# Mutating an antibody against an ArsR regulator

Our target is an ArsR transcriptional regulator from a mine drainage metagenome. The site spans helices, strands and loops, and offers a pair of aspartates, some basic side chains and two aromatic rings.

Here is the target: MEELADIIYATTMSEKKLEEYEEEIKKMIVPGEGVFLGDVTDKLKFSQTLLRGLIRRSSSLTIKGYKIDLVQES

And here is our starting binder, an antibody Fv: VH: QVQLQQSGPELVRPGVSVKISCKGSGYTFTDALMHWVKQSHAESLEWIGVIDPESGKTNYNQKFKDKATMTVDISSSTAYLELARLTSEDSAIYYCARQKKTEDQLDYWGQGTLVTVSS VL: DIVMTQTPKFLLVSAGDKVTITCKASQSINDYLTWYQQKPGQSPKLLIYYASTRDAGVPDRFTGSGYGTDFTFTISTVQAEDLAVYFCQQSRRYPATFGGGTKVEIK

Backbone model:
């Protein structure tokens, strides 16, 4: 039940709200190192399902291994 | 049909190096990360590290930083693990294992490469 | 490094028995925990990821649960083909670390 709600929230979230979360996550990124997914879920009080759903929609953030990092231009 | 095919067993003397290969097929090689895992005994798995084939960027377990070197050859869809200055402590089975970039789990494993360091 | 303590080390059971294996993390790993099965002479095989999600094709008798530091893996009615060593692994932080394994044997 709660996992389904997280999927729905991640997929239907407004672009404005997505951008707000993206900016919060970017503040946590250590240049050259990214940030662990779990550090973000702890900080934002997100489930893993919600966080991964949000990053999947993002054009500026990506998942690499156990971390989130900035998408590189090109 | 994702497959990871590793090179055959190695019997080597102490002090030399060995280079193990892991060829990936059935998927786009650069869409996934490649991990290396050491199994010294039936109940002992140790993570060596991970390499991103697209960029060549690596993360090593500090324990193996001076022992192991991970590389890739994108053109042949092959990952390599080189083990330096072998000792008897390096005798083990070495696995490659795939991680899709968006997930954490190791969803496909190679068959393992037995390295035996004889005195 | 996050230490994964897996218990028990060994189980001898009868077909049809319930098997319970635990992993305890030295610090919180949320649900970033994976269970693998390694049958004799084979490489590890993915069973469960994110603590409780079964990989495709994994029978319902395999379940996982837990969050934070304490995790449980269960085989509800063990079968002869379940003879294997089972490992947990955390993916919360580098380096990835594995539990010490649980060897399950069937009488």
């Amino acid at each position: 039940m709660e996992e389904l709600a997280d999927i729905i929230y991640a997929t239907t979230m407004s672009e404005k709200k997505l951008e707000e979360y993206e900016e919060e996550i970017k503040k946590m990124i250590v240049p050259g190192e990214g940030v662990f997914l779990g550090d973000v879920t702890d900080k934002l009080k997100f489930s893993q399902t919600l966080l991964r759903g949000l990053i999947r929609r993002s054009s500026s953030l990506t998942i690499k291994g156990y971390k989130i990092d900035l998408v590189q231009e090109s | 049909q994702v497959q990871l095919q590793q090179s055959g067993p190695e019997l080597v003397r102490p002090g030399v190096s060995v280079k193990i290969s892991c060829k990936g097929s059935g998927y786009t090689f650069t869409d996934a990360l490649m991990h290396w895992v050491k199994q010294s005994h039936a109940e002992s798995l140790e993570w060596i590290g991970v390499i991103d084939p697209e960029s060549g960027k690596t993360n090593y377990n500090q324990k193996f930083k001076d022992k192991a070197t991970m590389t890739v050859d994108i053109s042949s869809s092959t990952a390599y693990l080189e083990l330096a200055r072998l000792t008897s402590e390096d005798s083990a089975i070495y696995y490659c294992a795939r991680q899709k970039k968006t997930e954490d789990q190791l969803d496909y494993w190679g068959q393992g490469t037995l390295v035996t360091v004889s005195s | 490094d996050i230490v994964m303590t897996q218990t028990p080390k060994f189980l001898l059971v009868s077909a049809g028995d319930k098997v319970t294996i635990t992993c305890k993390a030295s610090q919180s790993i949320n649900d970033y925990l994976t269970w693998y099965q390694q049958k004799p002479g084979q490489s590890p095989k993915l069973l469960i990821y994110y603590a409780s999600t079964r990989d495709a094709g994994v029978p319902d008798r395999f379940t996982g649960s837990g969050y934070g530091t304490d995790f449980t893996f269960t085989i509800s009615t063990v079968q002869a083909e379940d003879l294997a060593v089972y490992f947990c692994q955390q993916s919360r932080r580098y380096p990835a670390t594995f539990g010490g394994g649980t060897k399950v044997e069937i009488k």

Numbering runs sequentially along each chain, without an antibody scheme. However plausible they look, all the structures and binding effects here are computed predictions, not measurements. We compare each mutant with the incumbent, the best design so far, from which it is made.

## Light-chain N30->Y

We begin in CDR-L1, where light-chain N30 hydrogen-bonds to target D42, and put in a tyrosine. The change is predicted to lower affinity sharply, so the starting design stays. The mutant has no reliable placement on the target. Perhaps the ring is too bulky to reproduce the short amide's contact.

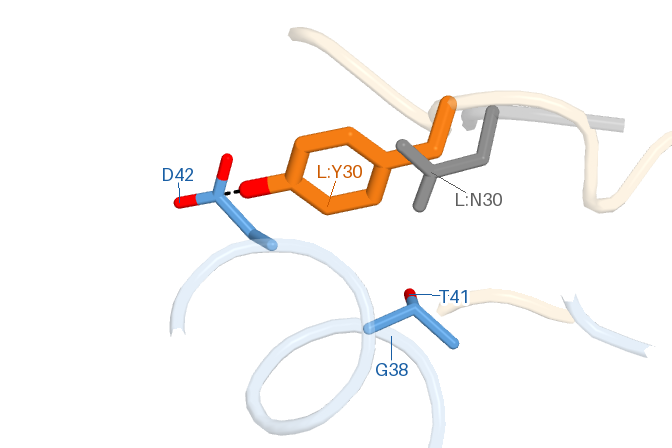
Light-chain N30->Y, with the old side chain in gray, the new one in orange, and target G38, T41 and D42 in blue. These views use one predicted model apiece and draw its polar contacts as dashes; a bond that most other predictions lack is treated as absent in the text.

## Light-chain N30->R

Now the same asparagine becomes arginine, which could in principle pair with target D42. This variant is expected to bind far less strongly, and we discard it. No trustworthy complex emerges. Taken with the tyrosine result, this suggests that a compact polar group suits the position better than a large one, even of complementary charge.

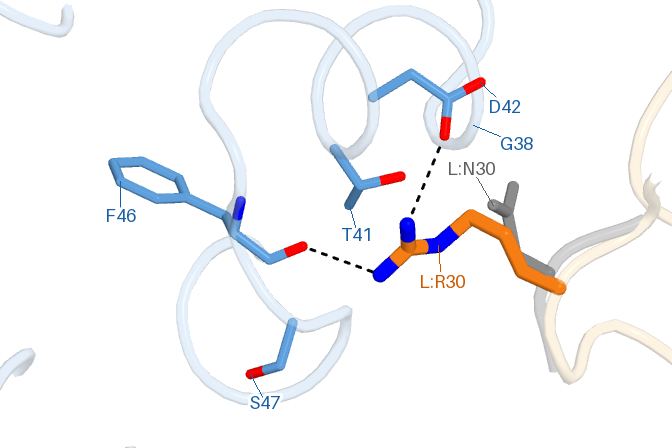
Light-chain N30->R beside target G38, T41, D42, F46 and S47.

## Light-chain Y32->M

Light-chain Y32 rests against target L37, G38 and Q48 and hydrogen-bonds to the G38 backbone. Methionine replaces its ring with a flexible, nonpolar chain. I'd call this a loser for predicted binding, and the incumbent stands. The new contacts are uncertain, but a flat ring may cover the helix surface around that glycine better than a flexible chain can.

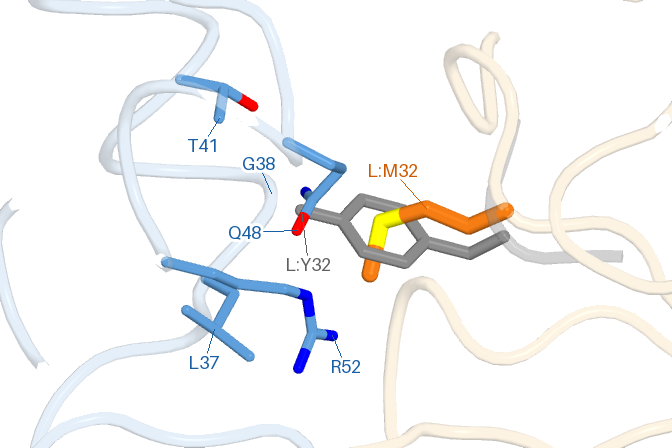
Light-chain Y32->M with target L37, G38, T41, Q48 and R52.

## Light-chain D31->S

Next door, light-chain D31 hydrogen-bonds to target Q48, and we shorten it to serine. Computed affinity falls steeply, so we keep the aspartate. The mutant's binding mode is unresolved. Serine can form hydrogen bonds too, but it may lack the reach or the charge that this glutamine favors.

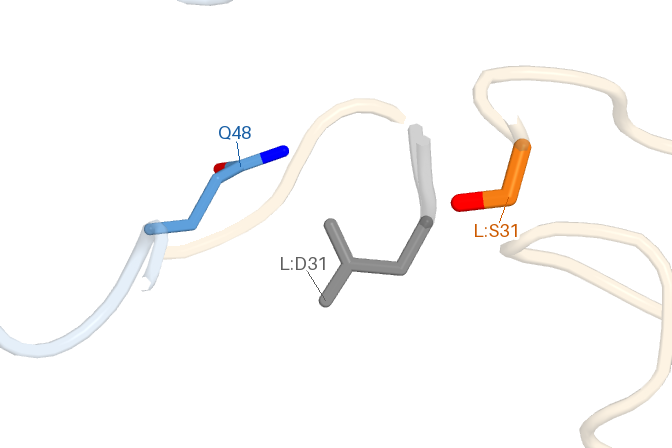
Light-chain D31->S next to target Q48.

## Light-chain R92->L

In CDR-L3, light-chain R92 forms salt bridges with target D39 and D42, lies against G38 and D39, and hydrogen-bonds to the G38 backbone. The leucine variant is predicted to bind less strongly and is dropped. It finds no dependable orientation, presumably because a hydrocarbon side chain offers the two aspartates neither a countercharge nor a hydrogen bond.

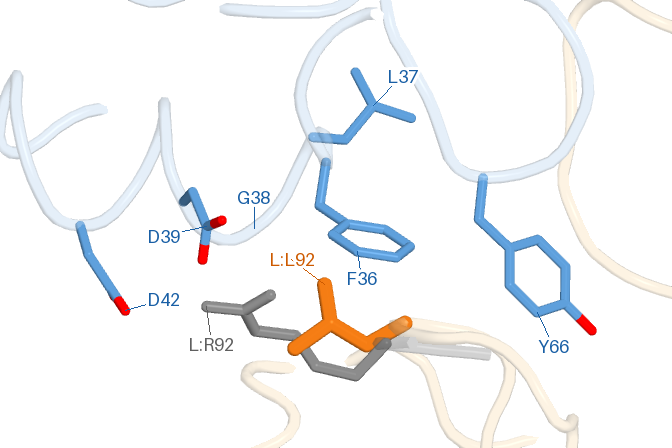
Light-chain R92->L, overlaid on the incumbent's pose, near target residues including G38, D39 and D42.

## Heavy-chain D52->S

Heavy-chain D52, in CDR-H2, only grazes target K64. What does serine do here? On the prediction, I'd call it a loser by a wide margin, so aspartate stays. The complex becomes uncertain, and so faint a contact hardly explains the loss. Longer-range attraction to the lysine, or support for the loop, might be involved.

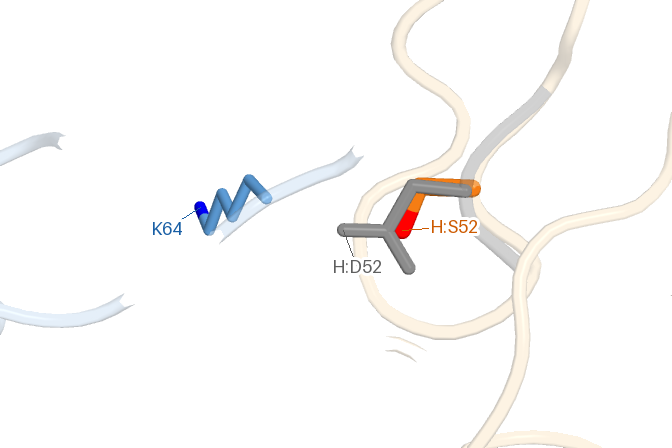
Heavy-chain D52->S, placed on the incumbent's pose, with target K64.

## Light-chain Y32->F

We return to light-chain Y32, on target L37, G38 and Q48. Phenylalanine keeps the ring and removes the hydroxyl that bonds to the G38 backbone. This change greatly increases predicted affinity, and the mutant becomes the incumbent.

The ring still covers the same residues, without the hydrogen bond. I infer that the ring is the useful part, which also fits the methionine result. A hydroxyl gives up water on entering an interface, and its new bond may not repay that cost.

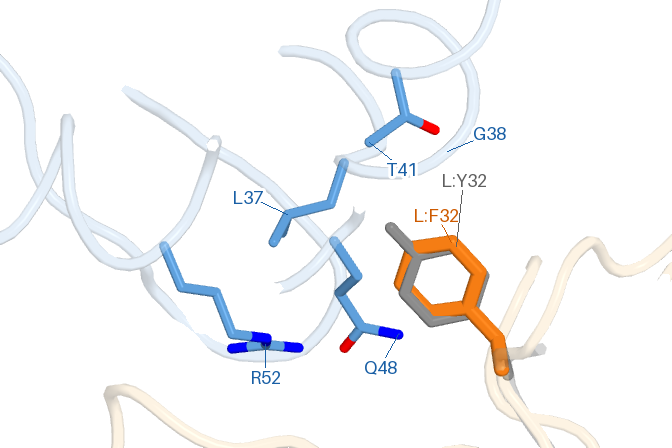
Light-chain Y32->F among target L37, G38, T41, Q48 and R52.

## Light-chain T53->S

With phenylalanine carried forward, we turn to light-chain T53 in CDR-L2, which brushes target E3. Serine removes one methyl group. The variant is expected to bind about as strongly, and the incumbent is unchanged. Serine makes no persistent contact with the target, so the methyl probably contributes little at this edge of the site.

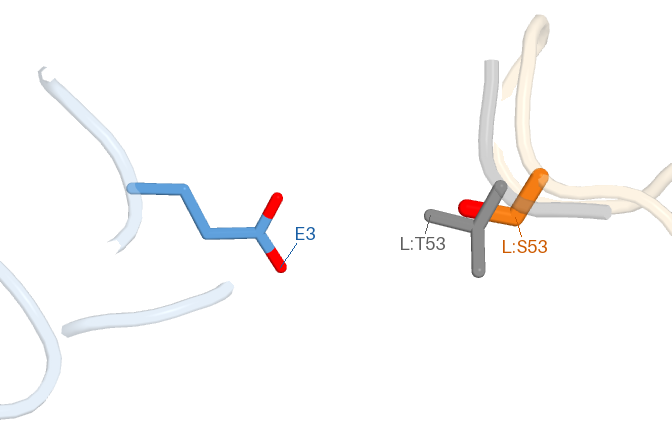
Light-chain T53->S near target E3.

## Light-chain R93->P

Light-chain R93 leans on target F36 and forms a salt bridge with D39. We substitute proline. I'd call that a heavy loser in modelled binding, and we keep arginine. There is no convincing bound structure to inspect. Proline cannot make the salt bridge and also restricts the backbone, so lost charge, lost packing or a distorted CDR-L3 could each contribute.

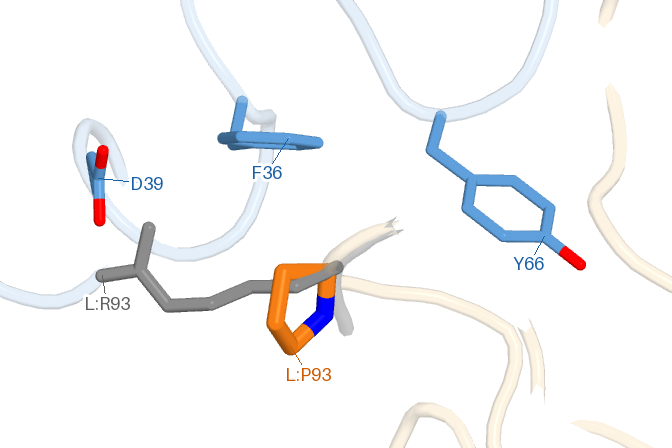
Light-chain R93->P, superimposed on the incumbent's pose, with target F36, D39 and Y66.

## Heavy-chain E103->A

Heavy-chain E103, in CDR-H3, makes only glancing contact with target R52 and G65. Trimming it to alanine decreases predicted affinity, so glutamate remains. Alanine skims the same two residues, which leaves the loss unexplained by contacts. Possibly the negative charge helps near the arginine even without a salt bridge.

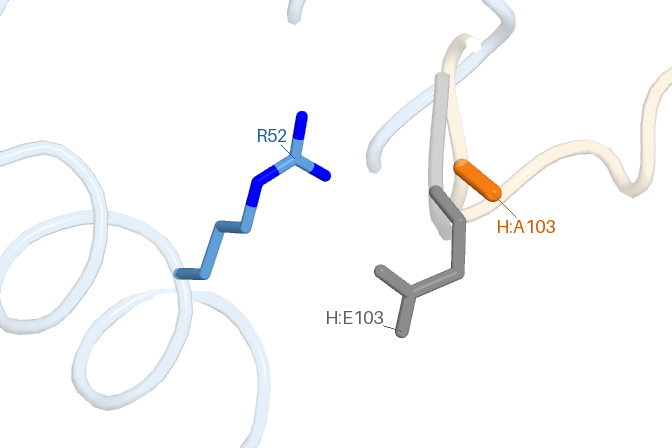
Heavy-chain E103->A beside target R52.

## Light-chain Y94->S

Light-chain Y94 nestles against target F36, Y66 and K67 and hydrogen-bonds to the Y66 backbone. Serine offers a hydroxyl on a much smaller frame. This variant is computed to bind far less strongly, and we set it aside. Its position on the target is unclear, but losing a broad ring from that aromatic patch is a likely cause.

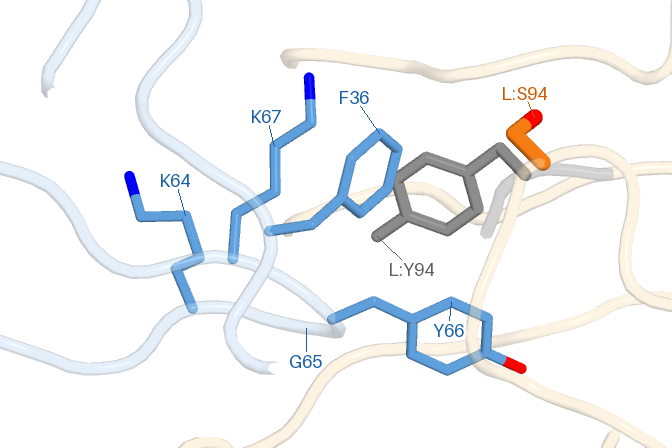
Light-chain Y94->S, laid over the incumbent's pose, with target F36, K64, G65, Y66 and K67.

## Heavy-chain Q99->N

Heavy-chain Q99, in CDR-H3, just reaches target G65 and Y66. Asparagine has the same amide on a chain one carbon shorter. I'd call this a big winner for predicted binding, and it joins light-chain F32 in the new incumbent.

The asparagine retains only a marginal contact with target G65, so direct contacts don't account for the gain. The shorter side chain may let the loop settle more comfortably against the target.

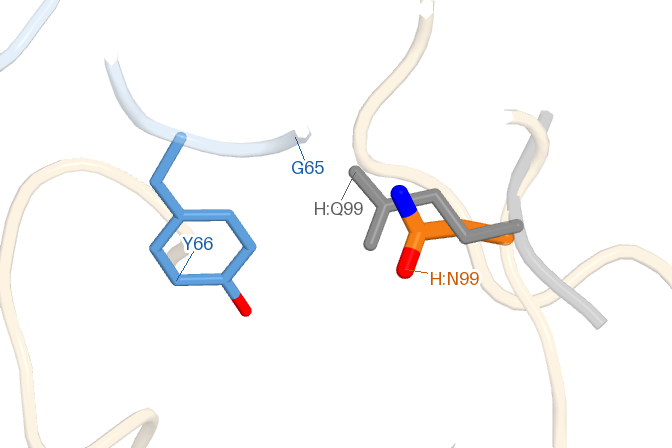
Heavy-chain Q99->N with target G65 and Y66.

## Heavy-chain K101->I

Heavy-chain K101 shares a backbone-to-backbone hydrogen bond with target G65. Changing it to isoleucine leaves predicted affinity about the same, and the incumbent keeps its lysine. The hydrogen bond survives, and isoleucine adds packing against target K64 with no evident net benefit. The main chain seems to supply what matters here.

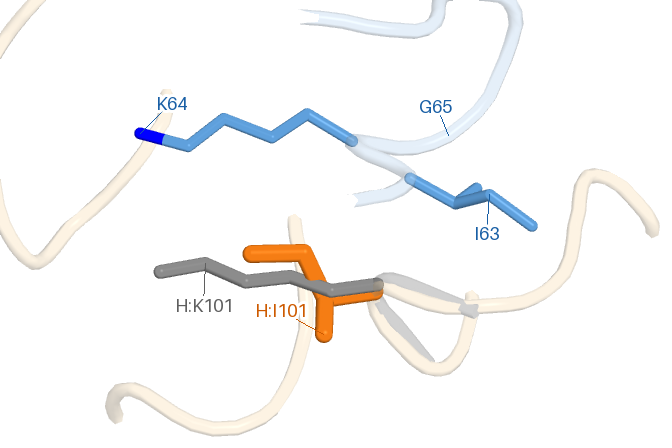
Heavy-chain K101->I alongside target I63, K64 and G65.

## Light-chain F32->Y

Light-chain F32 sits on target L37, G38 and Q48. We restore its hydroxyl, now with heavy-chain N99 present. The variant is predicted to bind less strongly, so phenylalanine stays. Tyrosine meets the same residues, this time without a hydrogen bond to G38. That fits the idea that the hydroxyl costs more than it returns in either background.

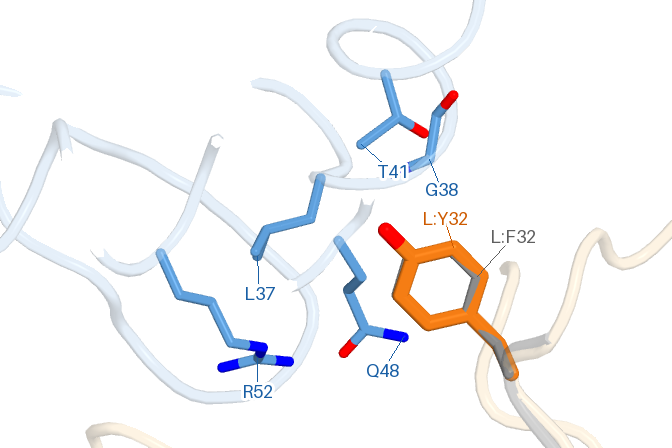
Light-chain F32->Y against target L37, G38, T41, Q48 and R52.

## Light-chain Y94->I

In this incumbent, light-chain Y94 still lies against target F36, Y66 and K67, though its hydrogen bond is gone. We try the branched, hydrophobic isoleucine. I'd call it a major loser for computed binding, and tyrosine remains. No well-defined complex results. Since serine also fares badly, I suspect this position needs the reach and flat face of a ring.

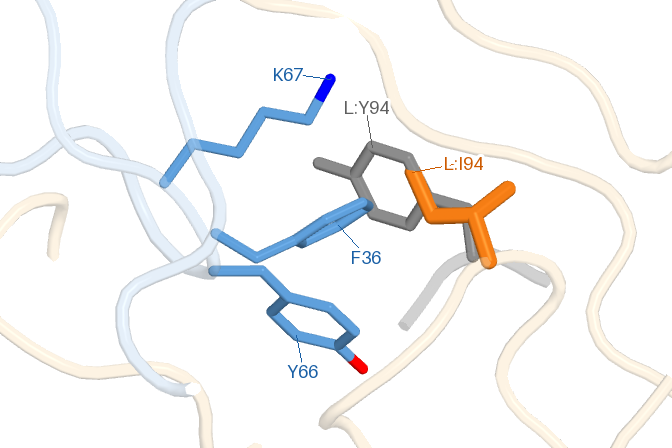
Light-chain Y94->I, mapped onto the incumbent's pose, with target F36, Y66 and K67.

## Light-chain Q90->R

Light-chain Q90, at the base of CDR-L3, scarcely contacts target Y66. Changing it to arginine strongly decreases modelled affinity, and the incumbent holds. The mutant cannot be placed with confidence, and the old contact explains little. This glutamine often braces CDR-L3 in antibodies, so a long, charged replacement may disturb the loop.

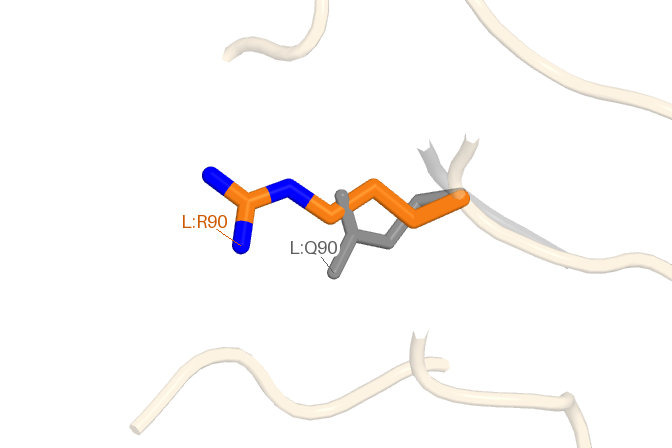
Light-chain Q90->R, overlaid on the incumbent's pose, with no target residue close enough to be drawn.

## What this target wants

The best design overall carries light-chain Y32->F and heavy-chain Q99->N. It is predicted to bind far better than the start, with a confidently modelled interface.

Here is its sequence: VH: QVQLQQSGPELVRPGVSVKISCKGSGYTFTDALMHWVKQSHAESLEWIGVIDPESGKTNYNQKFKDKATMTVDISSSTAYLELARLTSEDSAIYYCARNKKTEDQLDYWGQGTLVTVSS VL: DIVMTQTPKFLLVSAGDKVTITCKASQSINDFLTWYQQKPGQSPKLLIYYASTRDAGVPDRFTGSGYGTDFTFTISTVQAEDLAVYFCQQSRRYPATFGGGTKVEIK

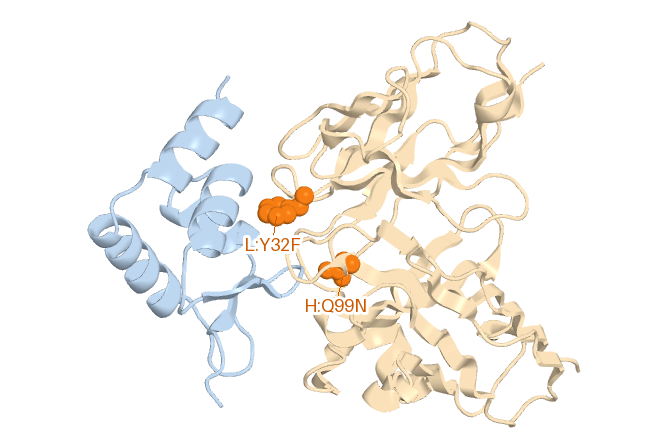
The whole final complex, with the target in pale blue, the binder in pale orange, and the side chains changed by light-chain Y32->F and heavy-chain Q99->N as orange spheres.

The predictions favor two light-chain rings: phenylalanine at 32, over target L37, G38 and Q48, and tyrosine at 94, against target F36, Y66 and K67. They favor light-chain R92 facing target D39 and D42, with light-chain R93 also pairing with D39. Short polar side chains complete this face, light-chain N30 meeting target D42 and light-chain D31 meeting target Q48.

In the heavy chain, they prefer asparagine to glutamine at 99 and favor keeping the acids at 52 and 103, despite their slight contacts. Position 101 bonds through its backbone and accepts lysine or isoleucine.

Other modelled contacts remain untested by mutation. Heavy-chain T102 and D104 and light-chain Y50 hold target R52. Heavy-chain D104 and light-chain Q89, S91 and A96 surround target Y66, and heavy-chain K57 bonds to the backbone of target G32.

In the light chain, the predictions argue against large side chains at 30, serine at 31, a hydroxyl on the ring at 32, arginine at 90, leucine at 92, proline at 93, and giving up either ring.